Mutating a nanobody against a CRM domain-containing protein

The surface this nanobody covers is one face of a helix and the edge of a nearby loop on a CRM domain-containing protein from Pseudomonadota. The helix presents a hydrophobic patch bordered by charged and polar side chains, many of them acidic.

Target sequence: MDTSFRQSLKAQAHHLKPVVLLGAKGLTEAVIAETNIALLAHELIKVKINGAEKEDRILMANELCQQLKAELVQLIGNTAIVYRKNEEQ

Starting nanobody: QVQLQESGGGLVEAGGSLRLSCLGSGLISSLSIVGWFRQAPGKEREFVASILTINGGTNYADSVKGRFTISRDNAKNTVYLQMSSLKPEDTAVYYCAGLVGRKPTVWGQGTQVTVSS

Computed backbone of the complex, before any changes:
């Protein structure tokens, strides 16, 4: 992902509210499926990752994005900004 | 539980290469993802690279992309970090970590990498 496009996604994401929440059970299959649905609907979403240490949140965000073939645009505190372009049709 | 032990750190000249190993005391494949982090003096611990157990998918910090390669050898129960084109700013203690069942898990004690100019 090129730098200018990444910066534009960060700007667009600033006003979004989280649409997926990782709760006490962490990164479950249900959360992965919910995130896939959200990406199909919106392409750019916020995912809230509650609990855990910063490094664990990084690994969870990386696992989520790698499984969904999505880009991790940014991780700020407990919020991951995730992007996946939809191929129409 | 799985415990992790890093090795392979040392002193290397700029432009050189070094291979770090992360050996598990239990099956490292029981970790859903394994990653490397590093902490330089006076700085916060930062992400370096990760490898996903189920499909081998990798992710890299921008600062190391193209220079570092993470890989896994299940037969040796080991995750590797191959570091090339090393720079003085790569000097840090490198830590291996992973998620057990997608929940917080273990850290190694770290291995020192020092890159001299």
């Amino acid at each position: 992902m090129d730098t200018s496009f990444r910066q534009s996604l960060k700007a667009q994401a600033h006003h979004l509210k989280p649409v997926v929440l990782l709760g006490a059970k962490g990164l479950t299959e249900a959360v992965i499926a919910e995130t896939n649905i959200a990406l199909l609907a919106h392409e750019l979403i916020k995912v809230k990752i509650n609990g855990a240490e910063k490094e664990d949140r990084i690994l969870m965000a990386n696992e989520l994005c790698q499984q969904l073939k999505a880009e991790l645009v940014q991780l700020i505190g407990n919020t991951a900004i995730v992007y996946r372009k939809n191929e129409e049709q | 539980q799985v415990q992790l032990q890093e090795s392979g750190g040392g002193l290397v000249e700029a432009g050189g290469s070094l291979r770090l190993s992360c050996l598990g005391s239990g099956l490292i494949s029981s970790l859903s993802i394994v990653g490397w982090f590093r902490q330089a003096p006076g700085k916060e611990r930062e992400f370096v690279a990760s490898i996903l157990t189920i499909n081998g998918g990798t992710n890299y910090a921008d600062s190391v992309k193209g220079r570092f390669t993470i890989s896994r050898d299940n037969a040796k129960n080991t995750v590797y970090l191959q570091m090339s084109s090393l720079k003085p700013e790569d000097t840090a203690v490198y830590y291996c970590a992973g998620l057990v069942g997608r929940k917080p898990t273990v850290w190694g004690q770290g291995t020192q990498v020092t890159v001299s100019s």

Residues are numbered sequentially along each chain, not by an antibody scheme. Initially, the binder's framework lies against target K54, E55, I58 and L59. Of its variable loops, CDR1 and CDR2 meet the helix between L59 and Q66, while CDR3 reaches target D56, L59, M60 and L27.

Every gain, loss and neutral result here, like every structure, is computed rather than measured. Each trial mutates the reference, meaning the best design so far, and is compared with it.

1. Q: Binder G35 in CDR1 only grazes target L59. What happens with G35K?
A: The variant scores far below the reference and is dropped. It cannot be placed reliably on the target, so its contacts are unknown. A long, charged lysine probably finds too little room beside the hydrophobic middle of the helix.

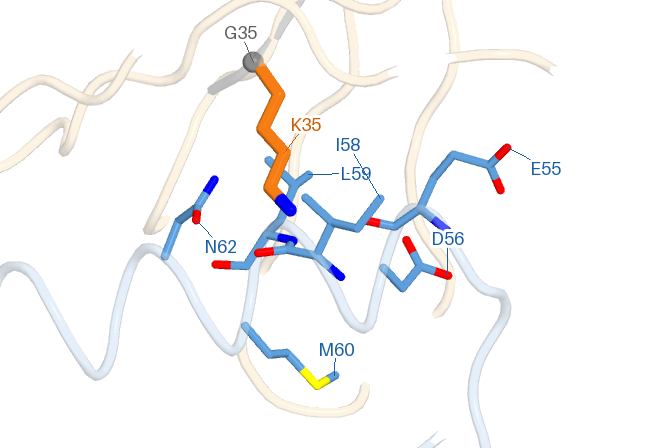
G35K laid onto the earlier pose near target I58, L59 and N62, with the old side chain gray, the new one orange and target residues blue. In every panel, a dashed line is a polar contact in that particular model; the description keeps to bonds found in a majority of the models.

2. Q: Binder R102 in CDR3 rests against L27 in the target loop. How does R102D fare?
A: It underperforms severely in silico, and R102 stays. No dependable arrangement of the complex emerges. Aspartate may be too short to reach the loop, and its negative charge is likely unwelcome near so many acidic target residues.

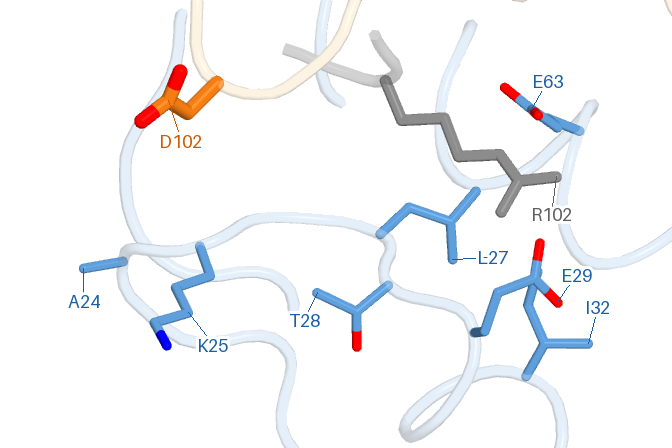
R102D laid onto the earlier pose, with target L27, T28, E29 and E63.

3. Q: In CDR3, binder K103 has no lasting target contact, while P104 lies against target D56. What do K103R and P104A do together?
A: The pair scores about level with the reference and is not kept. R103 hydrogen-bonds to the backbone of target A24, while A104 only brushes D56. Elsewhere, binder S50 switches its hydrogen bond from target N62 to Q66, among other shifts. Gains and losses may cancel, or each may matter little.

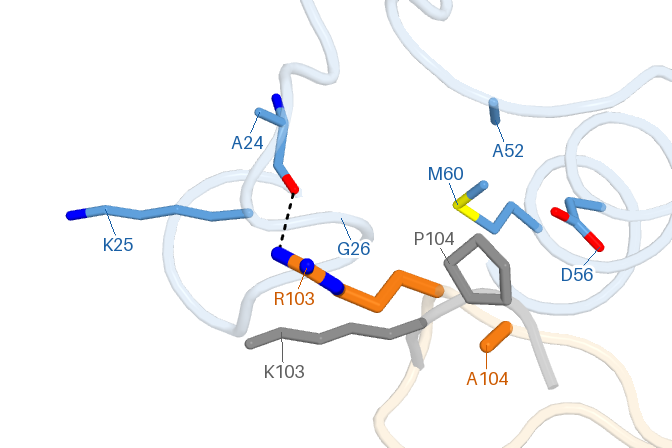
K103R and P104A, with target A24, K25, G26 and D56.

4. Q: Binder K103 still lacks a steady partner on the target. What does K103R do alone?
A: The result is essentially unchanged, so the starting design remains the reference. Arginine makes no persistent contact either, which suggests that in this setting one mobile, positive side chain simply replaces another.

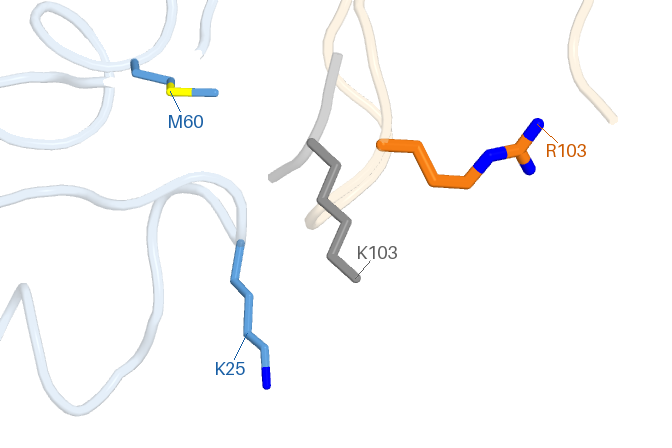
K103R, with target K25 and M60.

5. Q: Binder L52 in CDR2 leans on target E63. What follows from L52P?
A: This mutation scores below the reference and is set aside. Proline touches target Q66 instead, and the backbone hydrogen bond to Q66 passes from binder T58 to G57. The rigid ring may distort CDR2 while giving up leucine's reach across the helix.

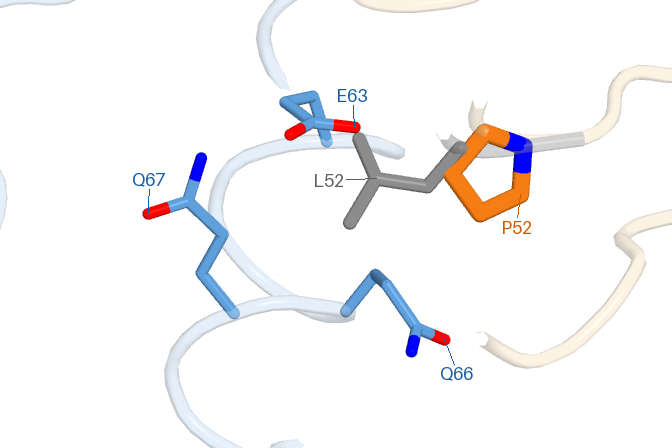
L52P, with target E63, Q66 and Q67.

6. Q: Binder S50 in CDR2 hydrogen-bonds to target N62. How does S50G compare?
A: It falls far below the reference, so serine is retained. The variant has no trustworthy placement on the target. Glycine removes a hydroxyl able to engage the helix and adds backbone flexibility, and either could account for the drop.

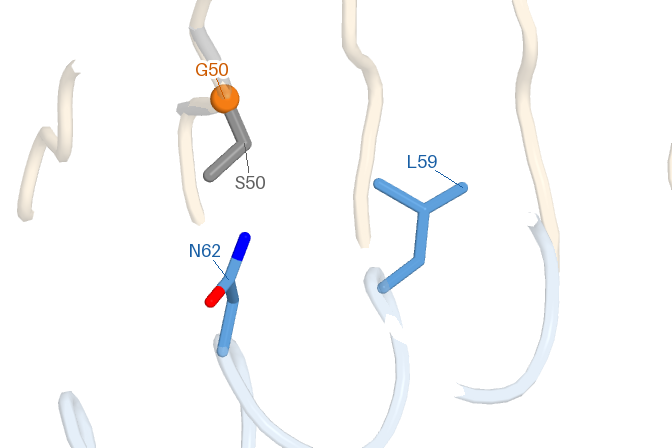
S50G laid onto the earlier pose, with target L59 and N62.

7. Q: Binder P104 in CDR3 sits against target D56. What is the effect of P104H?
A: The variant outperforms the reference in silico, and P104H is carried forward. Histidine itself only skims D56. Binder F47 gains contact with target N62, S50 trades N62 for Q66, G57 replaces T58 in bonding to Q66, and R45 leaves target E55. Similar shifts accompany the neutral result of trial 3, which also removes this proline, so the contacts do not explain the gain.

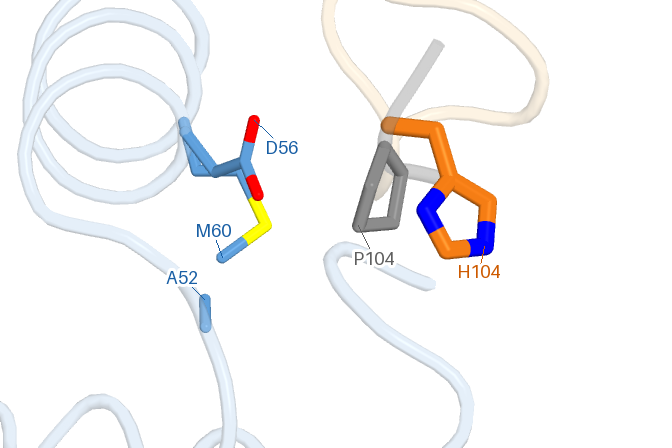
P104H, with target A52, D56 and M60.

8. Q: Binder S32 in CDR1 hydrogen-bonds to target E63. How does S32A do in the reference carrying H104?
A: It underperforms in silico and is discarded. Alanine has no hydroxyl and hardly reaches E63, and binder N59 loses its contact with target Q66. The missing hydrogen bond is one candidate cause, but a single substitution cannot separate that from an effect on loop shape.

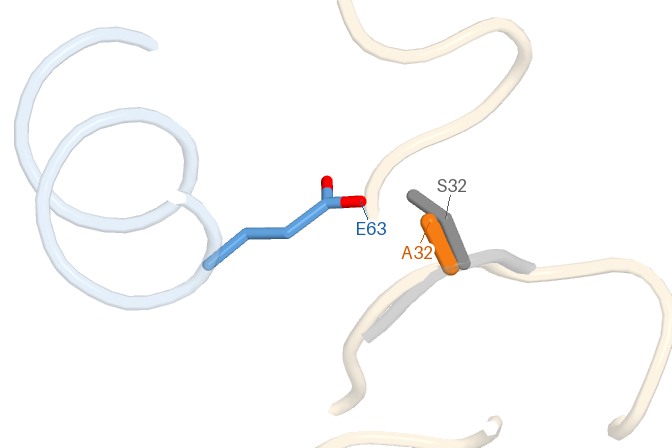
S32A, with target E63.

9. Q: With binder S32 still bonded to target E63, what does S32G do?
A: It roughly ties with the reference, which keeps serine. Glycine scarcely touches E63, and binder R102 gives up its packing and salt bridge with target E63 while gaining contact with T28. Since glycine also lacks the hydroxyl, the lost hydrogen bond alone cannot explain alanine's result. Perhaps glycine lets the loop adjust in a way alanine does not.

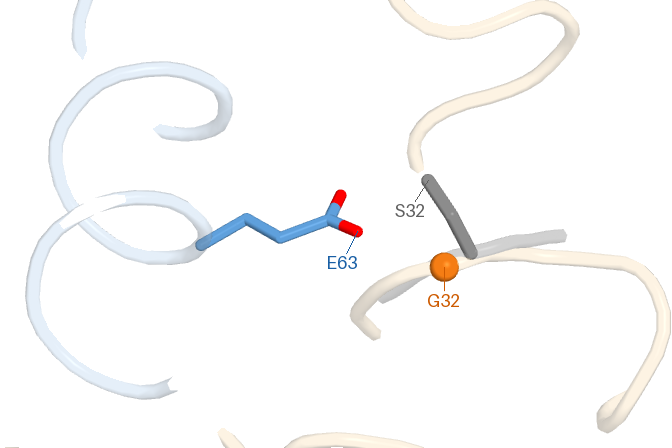
S32G, with target E63.

10. Q: In CDR3, binder A97 lightly touches target L59, and binder L99 covers target L59 and M60. What comes of A97F with L99P?
A: The double mutant scores far below the reference and is dropped, with no reliable model of the complex. Phenylalanine may crowd the hydrophobic patch, while proline may bend the loop and remove leucine's nonpolar contact. Neither mutation is tested alone, so the loss cannot be assigned to one.

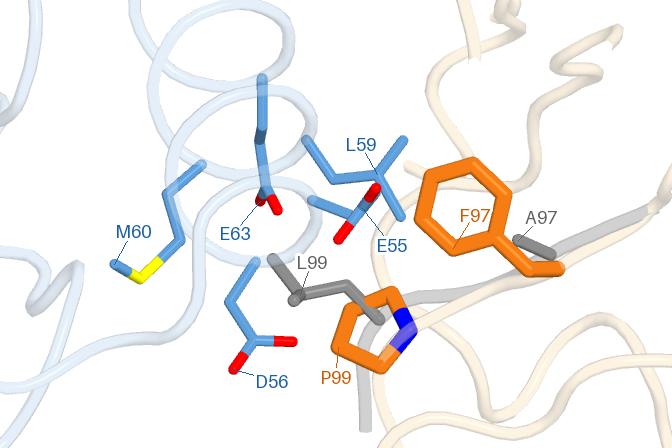
A97F and L99P laid onto the earlier pose, with target D56, L59 and M60.

11. Q: Binder T105 in CDR3 hydrogen-bonds to target D56 through backbone and side chain, and rests on L59. How does T105S fare?
A: It scores above the reference and joins P104H in the new one. Serine keeps those interactions, settles against D56 and adds hydrogen bonds to the backbone of target E55 and D56. Shedding threonine's methyl group probably lets the hydroxyl approach the helix more closely. Elsewhere, binder F37 gains target N62 and binder D62 reaches target M1, while binder I33 leaves L59 and N62, and binder E44 loses its salt bridge to K54.

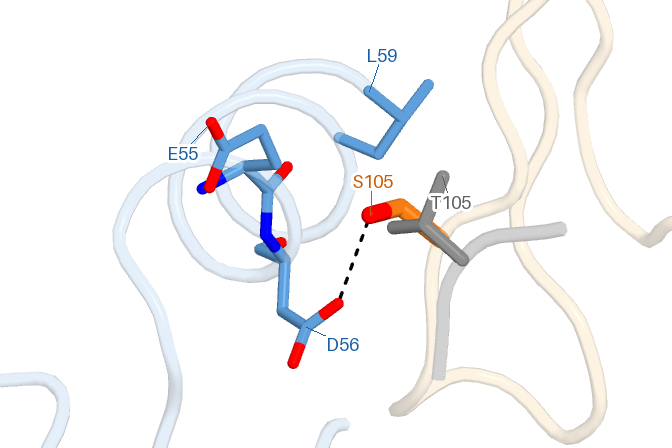
T105S, with target E55, D56 and L59.

12. Q: Binder I33 in CDR1 now contacts target E63, while binder K103 only brushes target A24, K25, G26, D56 and M60. What happens with I33L and K103R together?
A: The pair outperforms the reference by a wide margin in silico, and both mutations are kept. L33 lies against target N62 as well as E63, and binder L52 gains contact with E63. R103 hydrogen-bonds to the backbone of target G23, A24 and G51, and packs against A24, G26 and M60. Leucine's shape may suit the helix better, and arginine's broad guanidinium group can bridge backbone carbonyls. K103R alone is neutral in trial 4, so any benefit from it seems to depend on the other mutations present. Neither member of the pair can take sole credit.

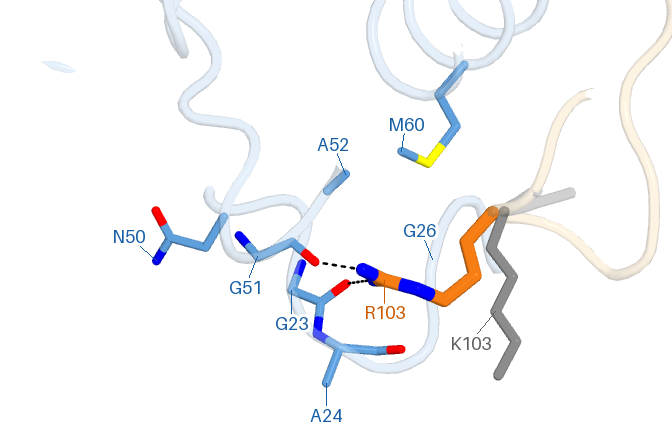
K103R, with target G23, A24, G26, G51 and M60.

13. Q: Binder N59 in CDR2 lies against target Q66. What does N59P bring?
A: The design scores below the reference, so asparagine stays. Proline still touches Q66, but the backbone hydrogen bond from binder G57 to that residue disappears. Proline's restricted backbone probably pulls this stretch of CDR2 out of position.

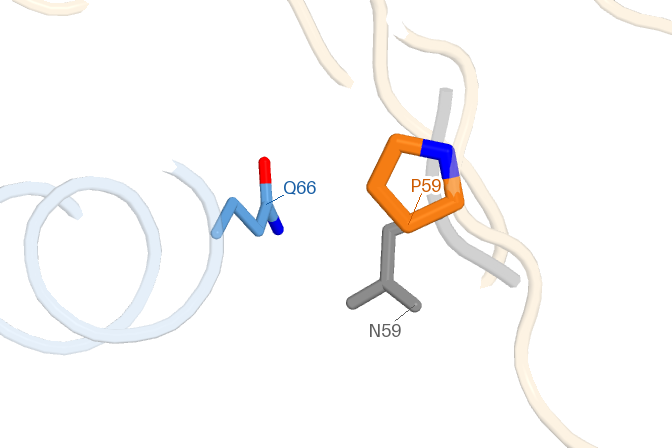
N59P, with target Q66.

14. Q: Binder R102 now runs along target G26, L27 and T28, with a hydrogen bond between its backbone and that of L27. How does R102V compare?
A: Valine underperforms heavily in silico and is rejected, leaving no credible placement to inspect. It carries no negative charge, so repulsion cannot be the common explanation for this result and R102D. More likely, both lose the length or positive charge that suits arginine to this site.

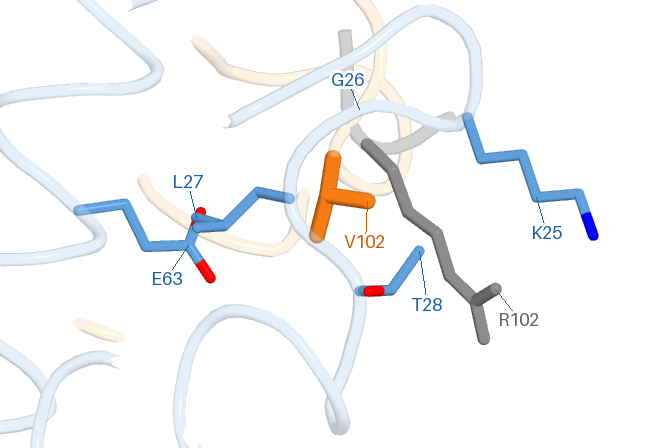
R102V laid onto the earlier pose, with target G26, L27, T28 and E63.

15. Q: Binder V100 in CDR3 makes no sustained contact with the target. What is the outcome of V100E?
A: It scores on a par with the reference and is not adopted. Glutamate finds no steady partner either. The side chain probably points away from the interface, which would explain why a negative charge is tolerated.

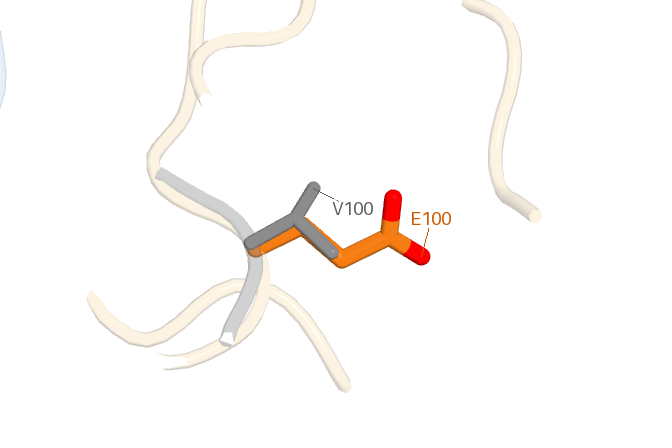
V100E, with no target residue near enough to be drawn.

16. Q: Binder L33 in CDR1 presses against target N62 and E63. What does L33G do?
A: The variant scores far below the reference, and leucine remains. Its position on the target is too uncertain to describe. Removing the side chain likely leaves a gap against the helix and may also loosen CDR1.

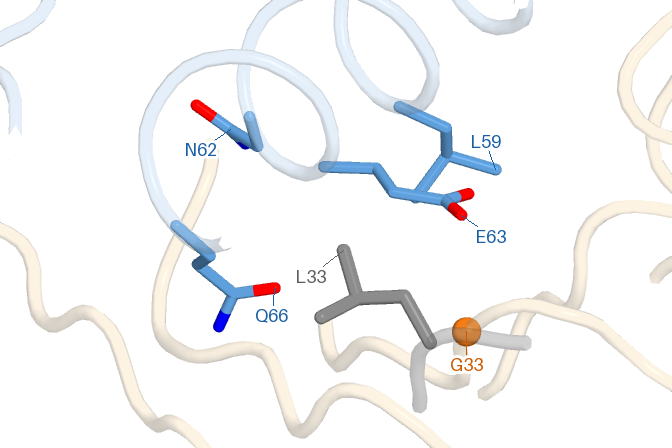
L33G laid onto the earlier pose, with target L59, N62, E63 and Q66.

The best design overall comes from trial 12 and carries I33L, K103R, P104H and T105S. It scores far above the starting nanobody, and its interface is predicted with confidence.

Final nanobody: QVQLQESGGGLVEAGGSLRLSCLGSGLISSLSLVGWFRQAPGKEREFVASILTINGGTNYADSVKGRFTISRDNAKNTVYLQMSSLKPEDTAVYYCAGLVGRRHSVWGQGTQVTVSS

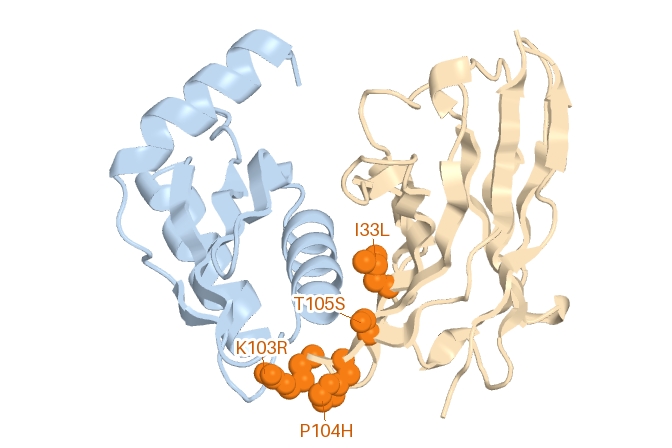
The whole final complex, with the target pale blue, the binder pale orange and side chains that differ from the start as orange spheres.

Against this target, the predictions favor a nonpolar cover for the helix patch of I58, L59 and M60, supplied by binder F37, A97, L99 and W107, although none of these is tested individually. Farther along, around target N62, E63 and Q66, they favor substantial aliphatic side chains at binder positions 33 and 52, with hydrogen bonds from S50 and the backbone of G57.

In CDR3, the predictions favor arginine at 102 to lie along the target loop, and serine at 105 to bring a small hydroxyl close to target D56. Arginine at 103 reaches the target backbone and is favored in company with L33, H104 and S105. Histidine is preferred to proline at 104, for reasons the contacts leave open.

The binder changes to avoid are lysine at 35, short replacements such as aspartate or valine at 102, glycine at 33 or 50, proline at 52 or 59, alanine at 32, and A97F combined with L99P. Glycine at 32 and glutamate at 100 are tolerated but bring no predicted gain.